# Covering an oily face: a minibinder for a DUF3575 protein

How does a small helical protein cover a surface of aromatic rings and aliphatic side chains while leaving the polar groups among them satisfied? That was the problem posed by this site, a set of strands and flanking loops on a DUF3575 domain-containing protein from Cytophagales.

Target sequence: MKKTGVLIGFIMMLMALQAQAQDYGTAVGLRLSPFWGASIKHFISGTDALEGIVHSRWHAFKVTGLWERHTPAFREPGLKFYYGAGAHLGATSGRYYNDSYYNRGRLILGIDGILGLEYTVQDASVPLSASLDWKPAFDLAPFAGFWGSELALSVRYTF

Starting binder, 82 residues: EEIDEIIKELLKKYFDDTFEKVLFALFILGVVESIKVYIKVLEDDDDDDDGYDEYVEKLFKSDPKTFRKLLFKAIKIVKEVQ

Predicted starting complex, target first:
Amino acid sequence: MKKTGVLIGFIMMLMALQAQAQDYGTAVGLRLSPFWGASIKHFISGTDALEGIVHSRWHAFKVTGLWERHTPAFREPGLKFYYGAGAHLGATSGRYYNDSYYNRGRLILGIDGILGLEYTVQDASVPLSASLDWKPAFDLAPFAGFWGSELALSVRYTF
Amino acid sequence: EEIDEIIKELLKKYFDDTFEKVLFALFILGVVESIKVYIKVLEDDDDDDDGYDEYVEKLFKSDPKTFRKLLFKAIKIVKEVQ
């Protein structure tokens, strides 16, 4: 019983070491896409991070929250492939959004996926990371819609 | 076609987990599809004065079936590697 618990704990520790440690704890920066915005990413474990995105375009203001898992990519230090999912909440300004014209603002709710590559500079004196991702987004309310061409380049300060 | 072969080579060389293979393939296909949409919109709007917001919004609207097509293609590519 206790021998099994110790073995499980040791195996989990080894798995954490093999999953590679995160390159930074938190990063804040700009997300450059057709939905110009700001991004914060915070690692909650060696592989998992939460990303928050705020952006304002297309007569709408949106906040997106994502869970992302990062895995080493191409055997290159500092390069990670990440994938995740999340949701967004926003409000329209009431002109034109999602092929619809509105006289008044509307609340937007939807879900998102994300797939991307991130490089974090391995020189500790240079606290920067950059990423390219594809973020498919599905609006669920007030009207269904699909945003399938959001490519984003992000540059973040890491700490 | 050529992109498919590039994806297969990268998957063989750098990825072990089937789930991550599908997601990486999907990532590349999503990027390529997005670039195609950007190019198409730029080609269609040479000297249009319809308003910037309407033009750029067309760039990002997609048929939901497009996501399904990309996902199934990613799965097919991974099956061909394994």

Every structure and every shift in binding here was predicted by computation, and none was checked by measurement. Each trial altered the incumbent, the best design so far. Changed residues always belong to the binder, and the partners they touch to the target.

## The edge at the target's Phe74 and Arg75

Trial 1 combined Tyr14→Leu, Ser62→Tyr and Thr66→Ser. Tyr14 had rested on Phe74 and Arg75, Ser62 had shared a backbone hydrogen bond with Phe146, and Thr66 had no steady partner. With these changes, the binder was predicted to hold the target more loosely. Tyr62 bonded to the Gly148 backbone instead, Leu14 kept only Phe74, and the binder's Lys13 lost its backbone bond to Arg75. Either site could have been responsible.

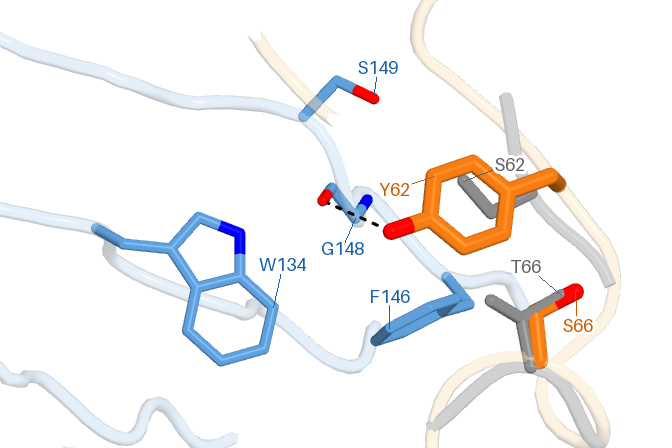
Ser62→Tyr and Thr66→Ser near the target's Trp134, Phe146, Gly148 and Ser149, with old side chains gray, new ones orange and target residues blue. Only one of the repeated predictions is pictured each time, with dashes for its possible hydrogen bonds; the text counts only contacts that most of the models share.

Trial 2 made Tyr14→Lys alone, replacing that same ring on Phe74 and Arg75. Relative to the incumbent, it seemed to disfavor the modelled complex. Lysine merely grazed Phe74, and the bond from Lys13 vanished again. A flat ring probably suited both partners better than a flexible cation did.

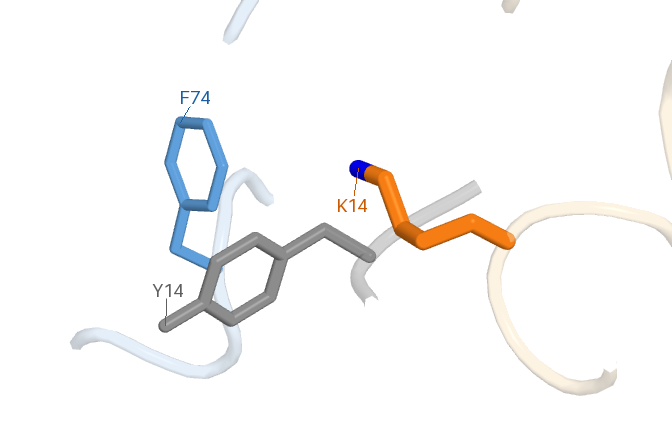
Tyr14→Lys beside the target's Phe74, with the old binder laid onto the new pose.

## The aromatic face

Trial 3 brought Glu57→Lys, Phe67→Ile and Leu70→Ile. Glu57 had touched Trp58, Trp147 and the Asn98 backbone; Phe67 had covered Trp134, Pro136, Phe138 and Phe146; Leu70 had met Trp134. The prediction was a likely tie on binding. Lys57 kept only Trp147 and Ile67 gave up Phe138, but both isoleucines still reached Trp134, perhaps preserving enough nonpolar cover.

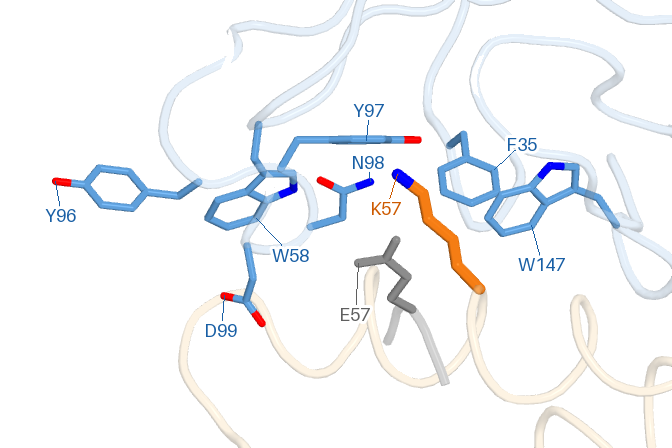
Glu57→Lys near the target's Trp58, Asn98 and Trp147.

Trial 4 made Leu26→Phe, where leucine had sat against Leu115 and Trp134. For predicted binding, this was inconsequential. The ring met the same partners while the binder's Phe67 lost Trp134, so the added bulk may only have redistributed the packing.

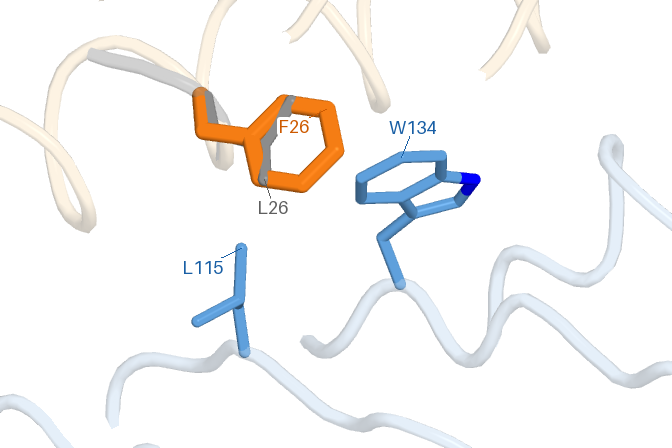
Leu26→Phe with the target's Leu115 and Trp134.

Trial 5 joined Phe27→Leu, Tyr38→Arg and Phe60→Tyr. Phe27 had spanned Phe81, Leu115, Gly116, Leu117 and Asp133. Tyr38 had brushed Pro34, Ser149 and Leu151, and Phe60 had lain against Pro34, Trp58, Trp147 and Ser149. The variant was expected to bind as before. Leu27 retained Phe81, Leu115 and Gly116, while Arg38 and Tyr60 bonded to the backbone at Ser149 and Gly148, respectively. Gains may have offset losses.

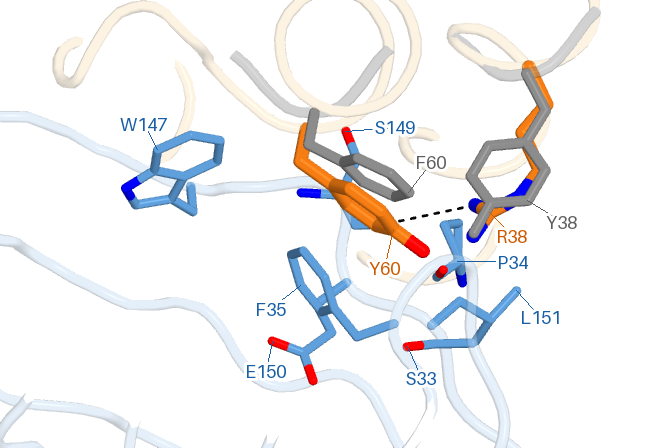
Phe60→Tyr and Tyr38→Arg near the target's Pro34, Phe35, Trp147 and Ser149.

Trial 6 combined Tyr14→Asn, Phe15→His and Phe67→Pro. The first two rings had shared Phe74, and the third had covered the patch around Trp134. The set seemed to disfavor complex formation in the model. His15 bonded to Arg75, but Asn14 no longer reached it, and Pro67 kept only Phe146. Lost packing was a plausible cause, and proline, lacking an amide hydrogen, may also have strained its helix.

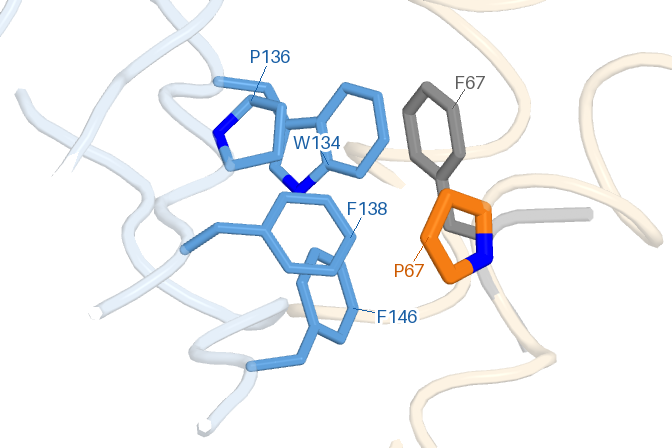
Phe67→Pro with the target's Trp134, Pro136, Phe138 and Phe146.

## The polar periphery

Trial 7 made Glu33→His, Asp49→Glu and Asp53→Glu. Only Asp53 had a steady partner, Trp58. Against the incumbent, this was a likely win on computed binding, and all three changes were carried forward. Glu53 formed a salt bridge with Arg95, His33 skimmed Gly148 and Ser149, and Glu49 stayed free. Elsewhere, the binder's Tyr38 bonded to the Ser149 backbone, and its Val56 and Phe60 reached Phe35. Closer seating against these loops may have helped, though no single change could be credited.

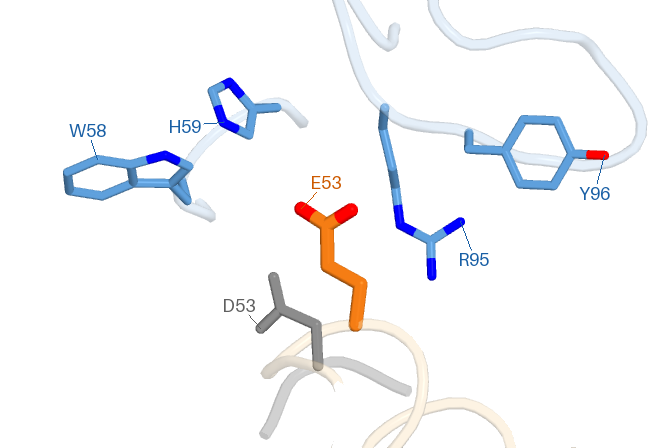
Asp53→Glu among the target's Trp58, His59, Arg95 and Tyr96.

Trial 8 made Glu1→Gly, at a terminus with no lasting target contact. For predicted binding, this was beneficial, and the variant became the incumbent. Glycine had no steady partner either, so the contacts did not explain the gain.

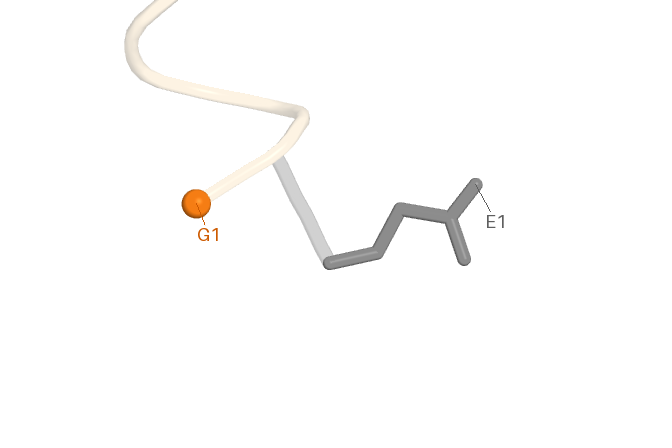
Glu1→Gly, with the old binder laid onto the new pose and no target residue near enough to draw.

Trial 9 made His33→Thr, replacing the light touch on Gly148 and Ser149. The binder was predicted to hold on as before. Threonine found no partner, and the binder's Tyr38 lost its bond to Ser149, suggesting that neither contact was essential.

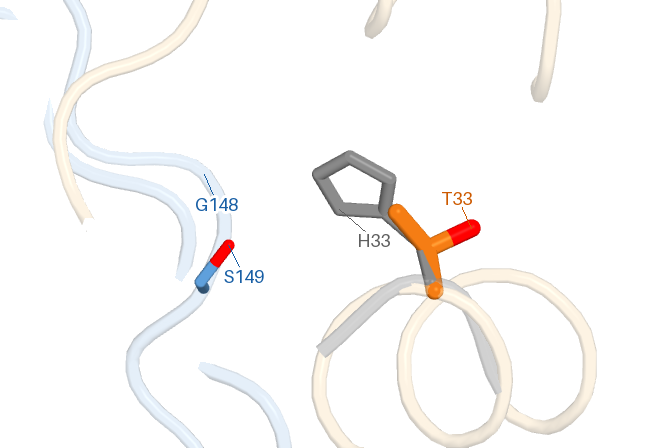
His33→Thr near the target's Gly148 and Ser149.

## The strands and their flanking loops

Trial 10 combined Tyr14→Lys, Phe27→Val and Phe60→Ile. These rings had covered, respectively, the Phe74 edge, the strands around Leu115, and the loop region around Phe35 and Trp147. The model strongly disfavored the resulting complex. Lys14 lost Arg75, Val27 reached only Leu115, and the binder's Ser34 lost its hydrogen bond to Trp134. Ile60 kept most of its partners, so shrinking position 27 plausibly compounded the cost already seen at 14.

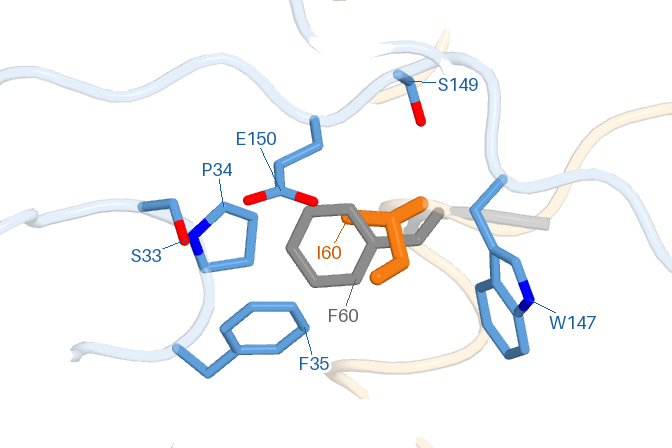
Phe60→Ile near the target's Pro34, Phe35, Trp147 and Ser149.

Trial 11 made Glu57→Ser, where glutamate by then only brushed Tyr96 and Trp147. The computed result was a likely tie. Serine rested on Trp147, and as with lysine earlier, the acid appeared dispensable.

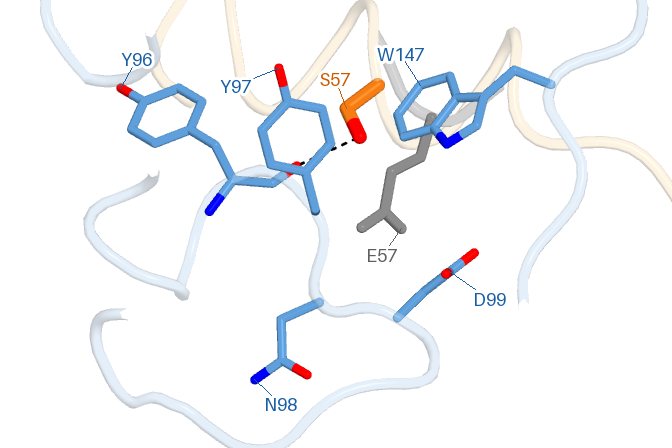
Glu57→Ser near the target's Tyr96, Asn98 and Trp147.

Trial 12 made Lys13→Glu, at a residue whose backbone had bonded to Arg75. The charge reversal was inconsequential for predicted binding. Glutamate kept that bond and added a salt bridge to Arg75. Such pairs often earn little when water competes for both charges.

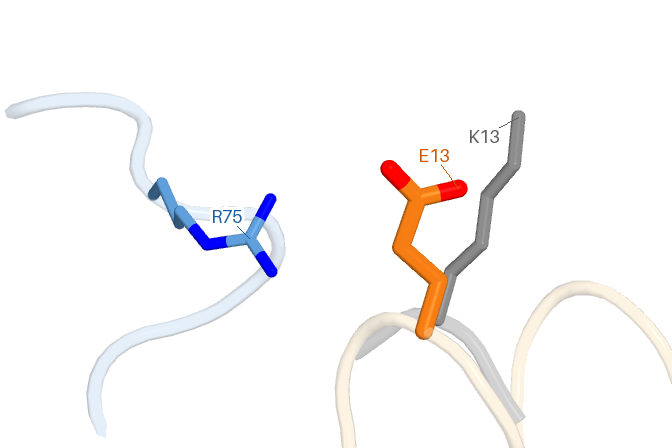
Lys13→Glu with the target's Arg75.

Trial 13 made Phe27→Tyr, at the ring stretching from Phe81 to Asp133. The variant was expected to bind as tightly as the incumbent. Tyrosine kept every partner and bonded to the Leu132 backbone, which perhaps just repaid the cost of taking its hydroxyl out of water.

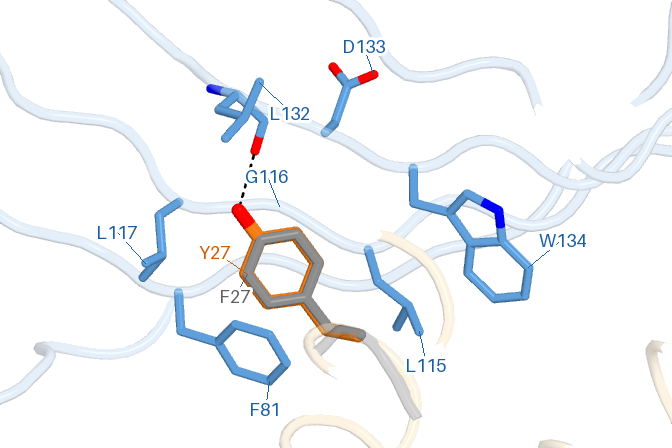
Phe27→Tyr among the target's Phe81, Leu115, Leu117 and Leu132.

Trial 14 made Phe67→Met, at the ring on Trp134, Pro136, Phe138 and Phe146. It seemed to leave modelled complex formation unaffected. Methionine reached the same residues, suggesting that nonpolar reach mattered here more than aromaticity.

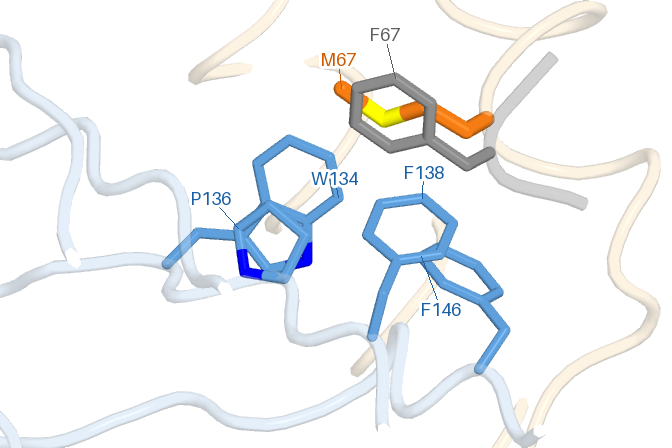
Phe67→Met with the target's Trp134, Pro136, Phe138 and Phe146.

Trial 15 made Phe24→Gln, where the ring had bridged Phe74 and Phe81. Against the incumbent, it likely lost on predicted binding. Glutamine kept only Phe81, and the binder's Tyr14, Phe15 and Glu20 lost packing on Arg75, Phe74 and Tyr83, respectively. A polar amide in this aromatic cluster apparently loosened the whole edge.

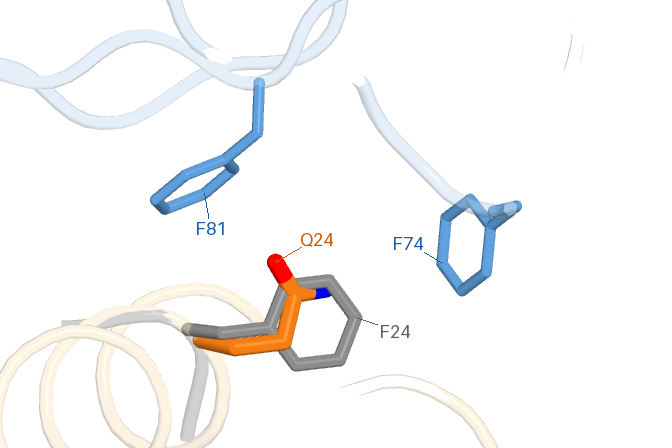
Phe24→Gln beside the target's Phe74 and Phe81.

Trial 16 joined Lys13→Tyr, Phe27→Ile and Phe67→Leu. The old residues had supplied the backbone bond to Arg75 and broad cover around Leu115 and Trp134. For predicted binding, the set was severely harmful. Tyr13 only grazed Arg75, Ile27 kept just Leu115 and Gly116, and Leu67 just Trp134 and Phe146. The binder's Ser34 again lost its bond to Trp134. Like valine, and unlike leucine, isoleucine at 27 missed Phe81, hinting that branching near the backbone fitted poorly, although neither was tested alone.

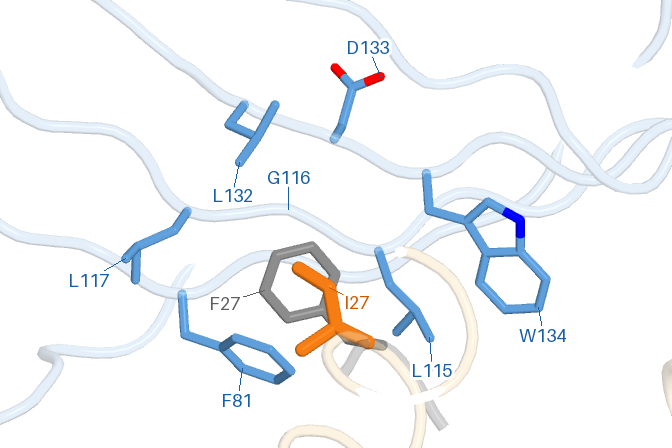
Phe27→Ile among the target's Phe81, Leu115, Gly116 and Leu117.

Trial 17 made Glu53→Tyr. In this incumbent, the glutamate had bonded to His59 and leaned on Tyr96. The binder was predicted to bind as before. Tyrosine settled on Trp58 instead, apparently trading one modest contact for another.

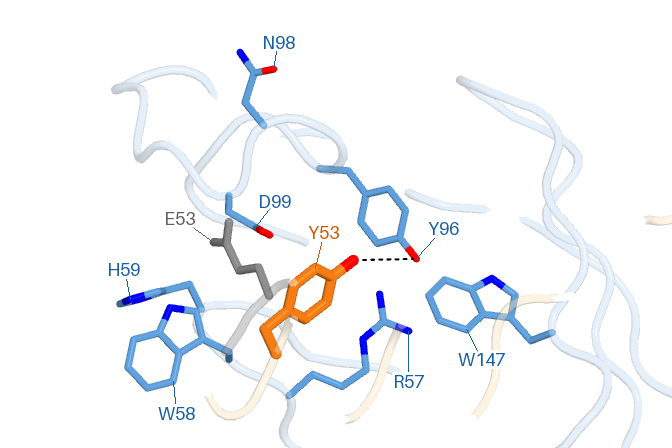
Glu53→Tyr near the target's Trp58, His59 and Tyr96.

## What the target asked for

The best design came from trial 8 and carried Glu1→Gly, Glu33→His, Asp49→Glu and Asp53→Glu. It was predicted to bind far better than the start, with a confidently modelled interface.

Final binder: GEIDEIIKELLKKYFDDTFEKVLFALFILGVVHSIKVYIKVLEDDDDDEDGYEEYVEKLFKSDPKTFRKLLFKAIKIVKEVQ

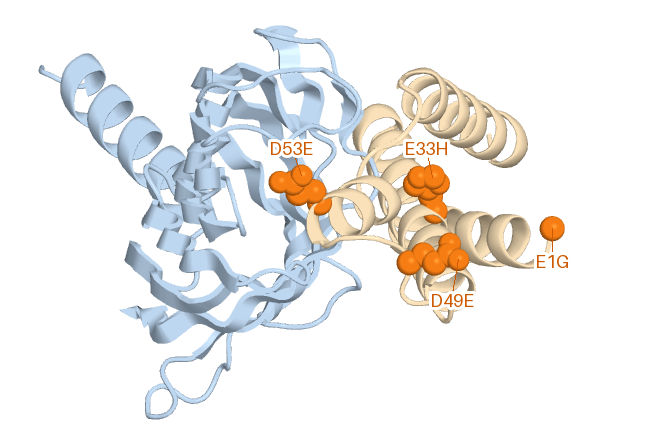
The final complex, with the target pale blue, the binder pale orange and side chains that differ from the start as orange spheres.

The predictions favored keeping the binder's Tyr14 against the target's Phe74 and Arg75, and its Phe24 across Phe74 and Phe81. They favored a large nonpolar side chain at 27, where phenylalanine and tyrosine did equally well, and one with reach at 67, such as phenylalanine or methionine. Position 26 accepted leucine or phenylalanine. The binder's Phe60 covered the loops around the target's Phe35 and Trp147, and its Ser34 kept a bond to Trp134 that both of the largest losses lacked. Positions 33, 53 and 57 were permissive, and an extra salt bridge at 13 bought nothing.

The predictions argued against lysine at 14 and glutamine at 24 and, less certainly, against leucine or asparagine at 14, valine or isoleucine at 27, and proline at 67. They favored preserving broad nonpolar cover and varying the periphery.